Tuning a minibinder against a bacterial DUF4286 protein

The target, a DUF4286 family protein: MIEIEFSIYLASKKNWVHLVKNVHLPVVPRVGEFVKFNNRIVGDYFSWTVNQVTYRESGVIEVTTELLDNTNNRMYSFEEQDEFLEYYHSYLNEGWVSPHGIKANKQYQR

The 68-residue starting binder: GGFFSAKIMFYIAKFYTELARDKPEASDEELEEFDDEMEAAAEEVLDSDDDEYIAAELRKVLDKFLSR

Predicted structure:
């Protein structure tokens, strides 16, 4: 089994967040492949696609994903802030961590 | 200030994460400076729908901070 550090990204108009989870797989996912993540609260409706695989000299294998969507290329941006927070907390509940916390989209600070 | 597209937001987030991983010694102040410069660069490409162009322009900011 190989330890994979998955990254996903979520956004709203006000915020974005980077979420990370370590998962053990028999192989390293390749660019363009789909990955599915369990989520009991919001369900397993997103089709996460591998965007980039990085092999660090430290031994860490980083897999960056994107959300393939007809209306949101690369990333899903929630219209409502409370829905963004619901999703964020749902992923935390499934063992994802937020290394940098919720970041402000500074565009809205003006 | 208009809204950033999902493409622009993705590259802002992705490149922030890459900076933090590639330059773990970066201070919170340097990361704040990076955020400011990324948003400024994002404003310059706000009207584009060209994924490759957006990524290339925003990567210039990442490369600048990685070379410091």
């Amino acid at each position: 089994m190989i330890e994979i550090e998955f990254s996903i990204y979520l956004a709203s108009k006000k915020n974005w967040v980077h979420l990370v989870k370590n998962v053990h797989l028999p192989v390293v996912p390749r660019v363009g492949e789909f990955v599915k993540f369990n989520n009991r609260i919001v369900g397993d409706y997103f089709s996460w696609t591998v965007n980039q695989v990085t092999y660090r000299e430290s031994g860490v294998i980083e897999v960056t994903t994107e959300l393939l969507d007809n209306t949101n290329n690369r990333m899903y941006s929630f219209e409502e802030q409370d829905e963004f927070l619901e999703y964020y907390h749902s992923y935390l509940n499934e063992g994802w961590v937020s290394p940098h916390g919720i970041k402000a989209n500074k565009q809205y600070q003006r | 200030g208009g809204f950033f597209s999902a493409k622009i937001m993705f590259y802002i987030a992705k490149f922030y994460t890459e900076l933090a991983r590639d330059k773990p010694e970066a201070s919170d102040e340097e990361l704040e400076e990076f955020d400011d410069e990324m948003e400024a660069a994002a404003e310059e490409v706000l009207d584009s729908d060209d994924d490759e162009y957006i990524a290339a322009e925003l990567r210039k900011v990442l490369d600048k901070f990685l070379s410091r």

The binder's first helix lies across target strands bearing Y9, W16, E5 and E62. Its opening loop and second helix meet the target's tail, around K103 to Y108. All structures and outcomes here are predictions, with no binding measurements behind them.

Each candidate modifies the working design, the best so far. Edited residues belong to the binder, and the partners they touch belong to the target.

1. What do M9I, E18Q and E39A do? M9 rests against W16 and N105, E18 grazes Q52, and E39 leans on K106. Prediction: The trio is expected to destabilize the complex severely. No reliable pose emerges, so contacts cannot explain why.

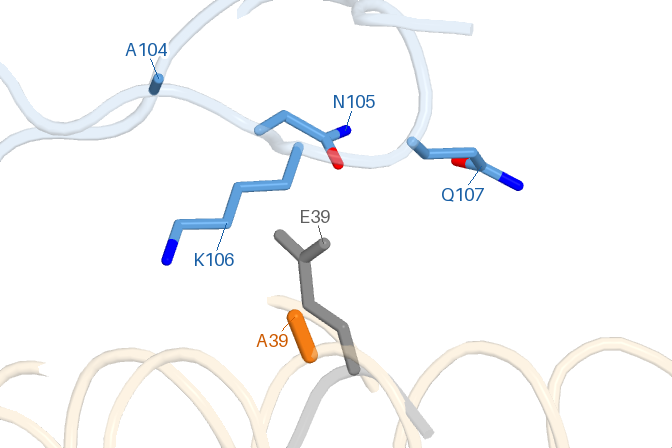
E39A near target K106 and Q107, with the old side chain gray, the new one orange and target residues blue. The close-ups each come from a single predicted structure, whose polar contacts are dashed; some don't hold up in repeat predictions, and the text doesn't count them.

2. What about F10R, T17R, E32R and E39F? F10 nestles among Y9, N51, E66, R74 and M75, T17 meets Y9 and H18, and both glutamates lie by K106. Prediction: This set is predicted to be very harmful, leaving the binder's placement uncertain. Burying charge at 10 or 17 is one possible cause.

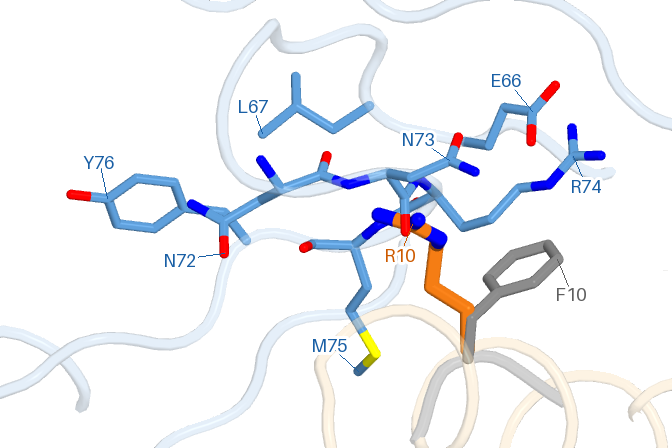
F10R near target E66, R74 and M75.

3. How does Y16R fare? Y16 lies against W16 and H100 and hydrogen-bonds to K103. Prediction: The edit is expected to destabilize the complex strongly. Arginine keeps W16 but loses H100 and brings positive charge near K103, probably causing repulsion.

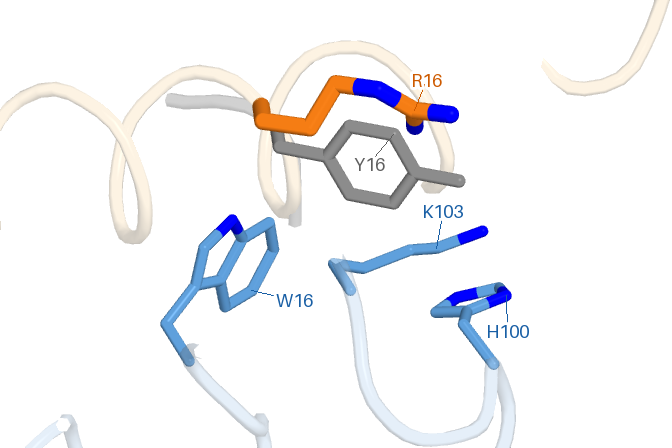
Y16R beside target W16, H100 and K103.

4. What happens with K7Y, I12R and Y16H? K7 brushes N73 and R74, I12 brushes W16, and Y16 contacts W16, H100 and K103. Prediction: Together they are computed to be very harmful. Without a dependable pose, the cause stays open.

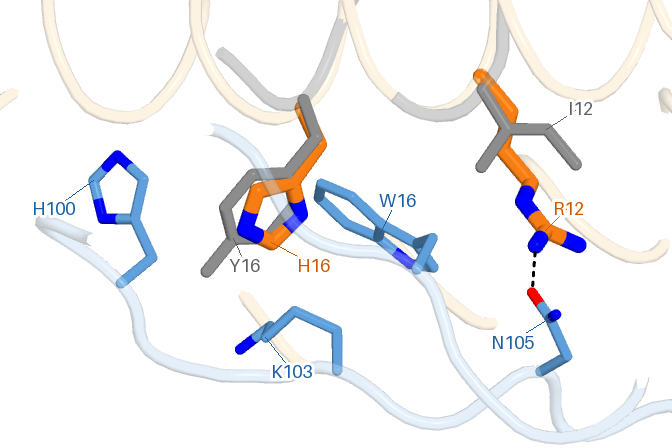
Y16H and I12R near target W16, H100 and K103.

5. What follows from Y11F, T17V and R21K? Y11 skims R74, T17 hydrogen-bonds to Y9, and R21 pairs with E5 and E62 while hydrogen-bonding to S7. Prediction: They are expected to stabilize the complex and enter the working design. F11 settles against R74, V17 touches Y9 and H18, and K21 keeps both salt bridges. Nonpolar packing may outweigh the lost hydrogen bonds, though no single edit can be credited.

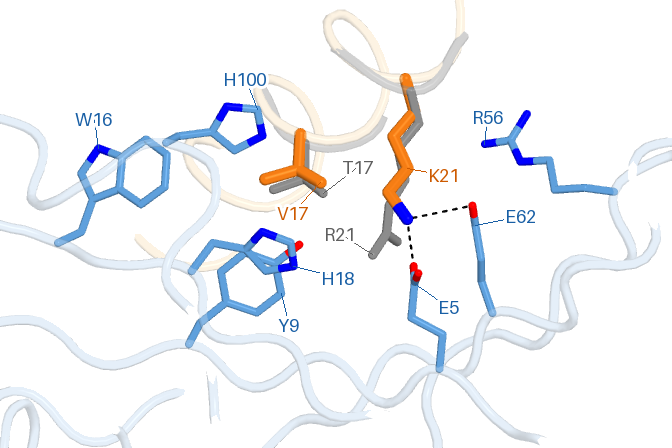
R21K and T17V with target E5, E62, Y9 and H18.

6. How about E18Q, D35L, E39A and S67A? D35 and E39 form salt bridges with K103 and R110 respectively, E18 grazes Q52, and S67 has no lasting partner. Prediction: The combination is modelled as helpful and is carried forward. L35 and A39 touch K106, A39 also meets Q107, and binder F3 gains backbone hydrogen bonds to Q107 and Y108. A different fit along the tail may offset the lost bridges.

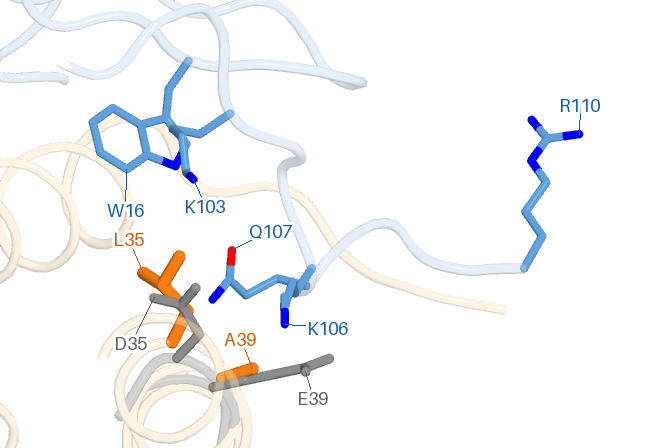
E39A and D35L near target K103, K106, Q107 and R110.

7. What does F10Q do alone? The ring sits among Y9, N51, E66, R74 and M75. Prediction: Glutamine is expected to destabilize the complex greatly. It hydrogen-bonds to the backbone of R74 but loses Y9, N51 and E66, suggesting that this pocket needs a broad nonpolar surface.

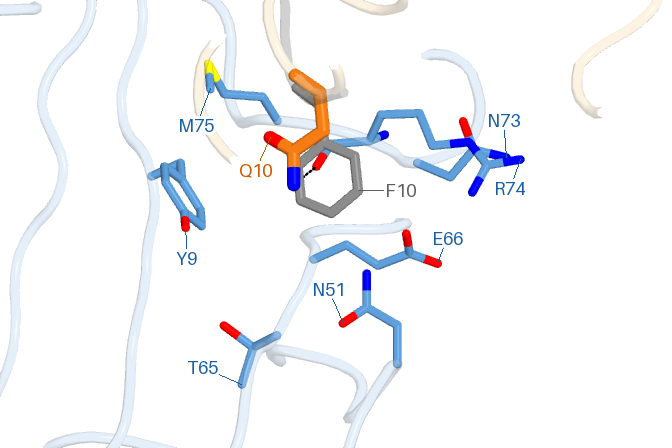
F10Q among target Y9, N51, E66, R74 and M75.

8. And M9I alone? M9 now touches W16, M75 and N105. Prediction: Isoleucine is computed to stabilize the complex and joins the working design. It keeps W16 and M75, perhaps fitting them with less flexibility, while binder F4 moves onto K106, Q107 and Y108. All of candidate 1's edits are now present, so their effect apparently depends on the surrounding sequence.

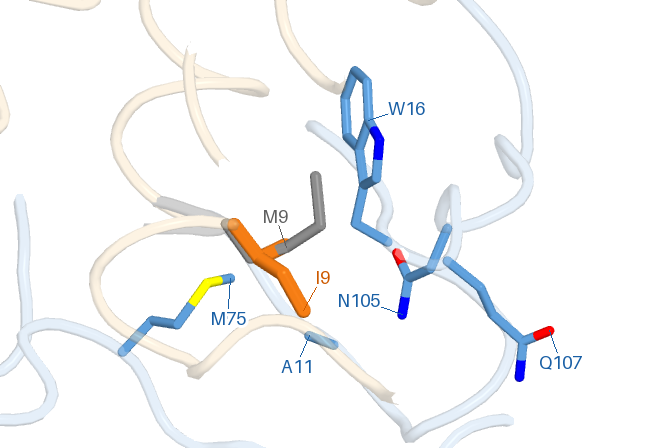
M9I beside target W16, M75 and N105.

9. What comes of K14H? K14 hydrogen-bonds to N51 and Q52. Prediction: The swap is expected to be harmful. Histidine touches T64 instead, probably lacking the reach to bond with those amides.

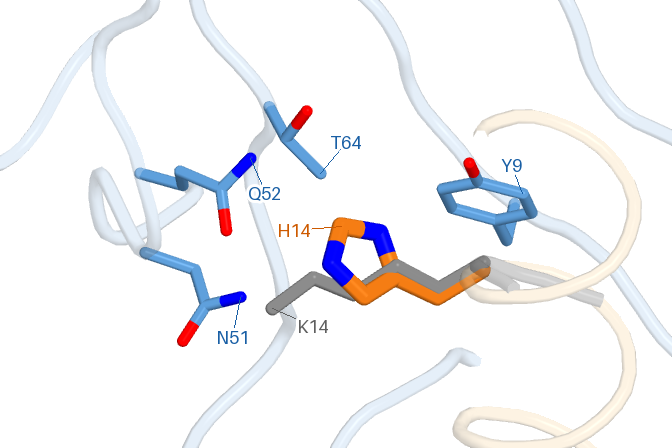
K14H near target N51, Q52 and T64.

10. How does the opening loop take G2R? G2 shares a backbone hydrogen bond with Y108. Prediction: Arginine is predicted to destabilize the complex. The bond disappears and R2 only skims Q107, so glycine's flexibility may matter here.

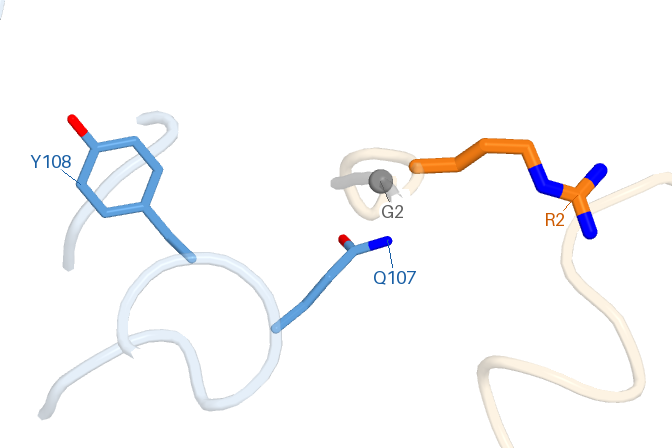
G2R beside target Q107 and Y108.

11. What about K7S, I9L, K21R and D28E? K7 hydrogen-bonds to the backbone at N72 and N73, I9 touches W16 and M75, K21 pairs with E5 and E62, and D28 has no regular partner. Prediction: The group is expected to be harmful. R21 keeps both bridges and adds a bond to target S7, but binder S7 loses its loop bonds and L9 shifts to N105. Either loss could contribute.

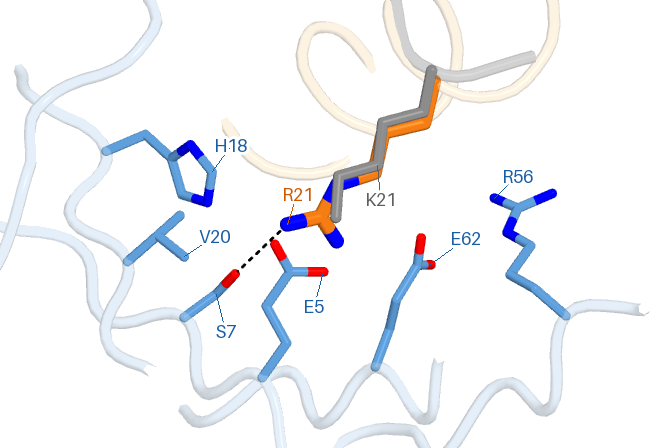
K21R with target E5, S7 and E62.

12. What do F4R, D22N and L35R bring? F4 lies along K106, Q107 and Y108, D22 pairs with R56, and L35 brushes K103 and K106. Prediction: They are computed to destabilize the complex. R4 leaves the tail, N22 keeps only a hydrogen bond to R56, and R35 bonds to the backbone of A104 but approaches K106. Extra positive charge probably suits this basic tail poorly.

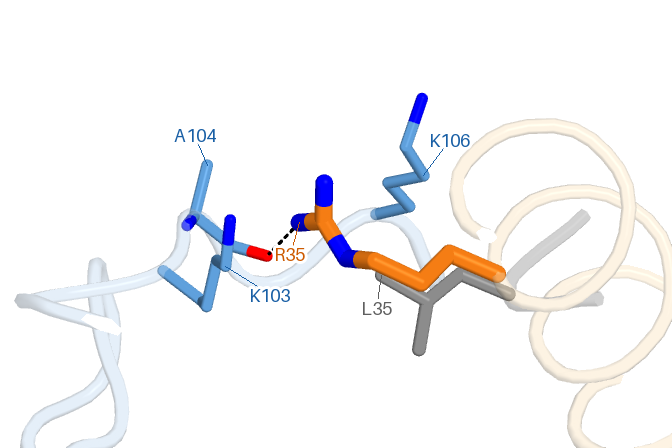
L35R near target K103, A104 and K106.

13. How do F3V, F10Y and Y16E fare? F3 touches K13 and Q107, F10 fills its pocket beside Y9, and Y16 meets W16 and H100. Prediction: These edits are expected to be very harmful. Y10 adds hydrogen bonds to N51 and E66, and E16 pairs with K103, but V3 disengages and E16 loses H100. The polar gains may not repay the lost aromatic packing.

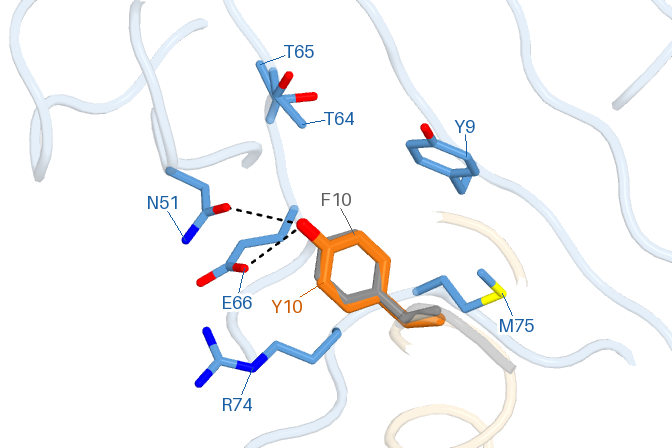
F10Y among target Y9, N51, E66 and M75.

14. What is the effect of F4L? The ring rests along K106, Q107 and Y108. Prediction: Leucine is modelled as harmful. It holds no lasting contact, suggesting that this spot needs a ring's size or flatness as well as hydrophobicity.

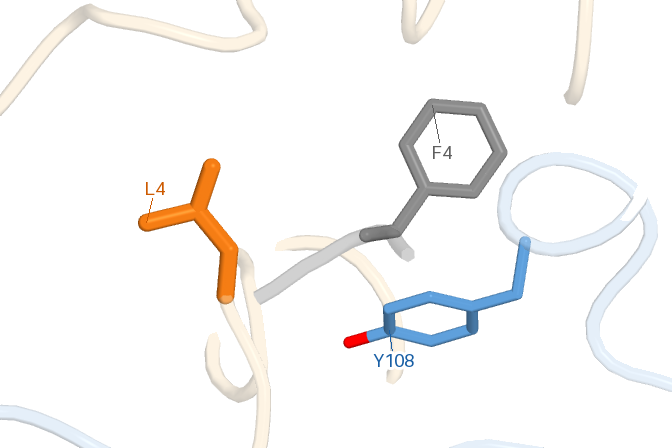
F4L beside target Y108.

15. What happens with K7S, V17T and D51P? K7 holds N72 and N73, V17 touches Y9 and H18, and D51, in the third helix, pairs with R74. Prediction: The set is expected to destabilize the complex sharply. T17 regains its hydrogen bond to Y9, but S7 and P51 only graze the target's N72 to R74 loop. Releasing that loop is a plausible cause.

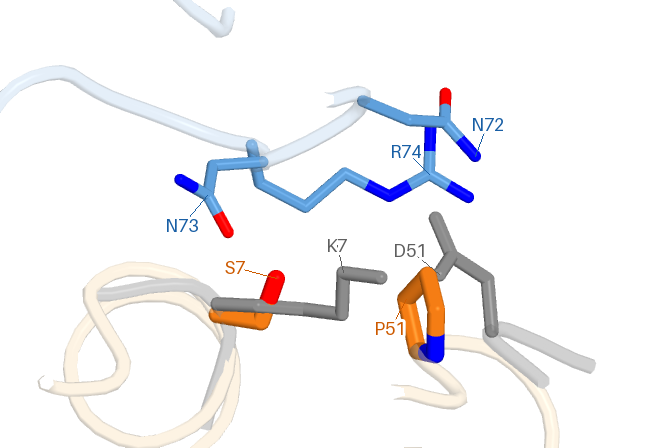
K7S and D51P near target N72, N73 and R74.

16. What about K14I, K21E, A39E and D51L? K14 bonds to N51 and Q52, K21 pairs with E5 and E62, A39 touches K106, and D51 pairs with R74. Prediction: Together they are computed to be very harmful. I14 and L51 give up those polar links, and E21 faces two acids. Those costs probably outweigh new bonds from E21 to R56 and from E39 to the backbone of Q107.

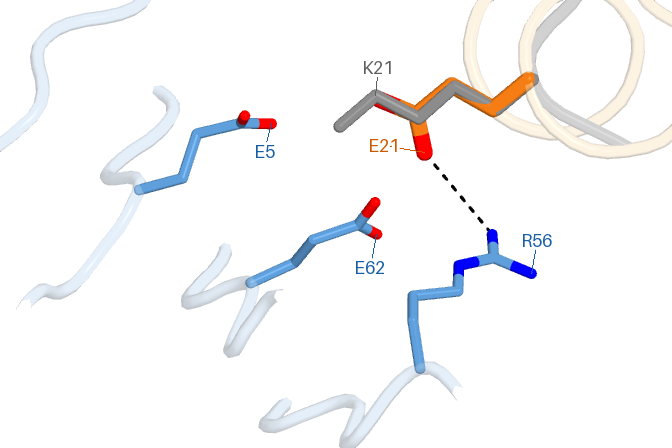
K21E among target E5, R56 and E62.

The best design overall is candidate 8, carrying M9I, Y11F, T17V, E18Q, R21K, D35L, E39A and S67A. It is predicted to be far better than the start, with a confidently modelled interface: GGFFSAKIIFFIAKFYVQLAKDKPEASDEELEEFLDEMAAAAEEVLDSDDDEYIAAELRKVLDKFLAR

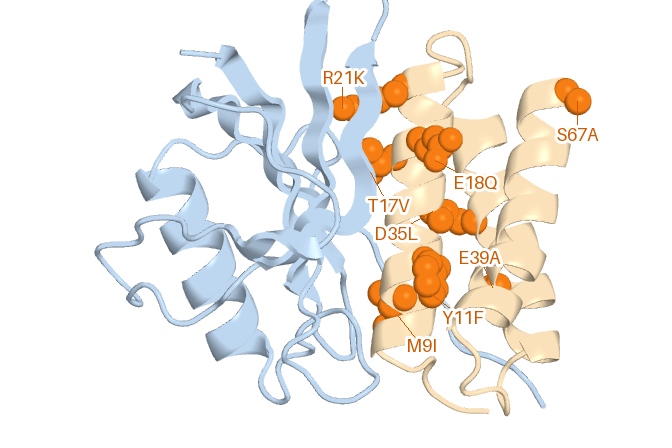
The final complex, with the target pale blue, the binder pale orange and side chains that differ from the start as orange spheres.

The predictions favor a nonpolar face on the binder's first helix: isoleucine at 9 against target W16 and M75, phenylalanine at 10 beside target Y9, and tyrosine at 16 against target W16 and H100. They also favor glycine at 2 and phenylalanine at 4 along the target's tail, and lysine at 14 reaching target N51 and Q52.

With less certainty, since the edits come in groups, they favor binder F3, F11 and V17 for packing, K7 and D51 to hold the target's N72 to R74 loop, K21 opposite target E5 and E62, and D22 opposite target R56. They argue against placing like charges together, removing the rings at 4, 10 and 16, or giving up packing for an extra hydrogen bond.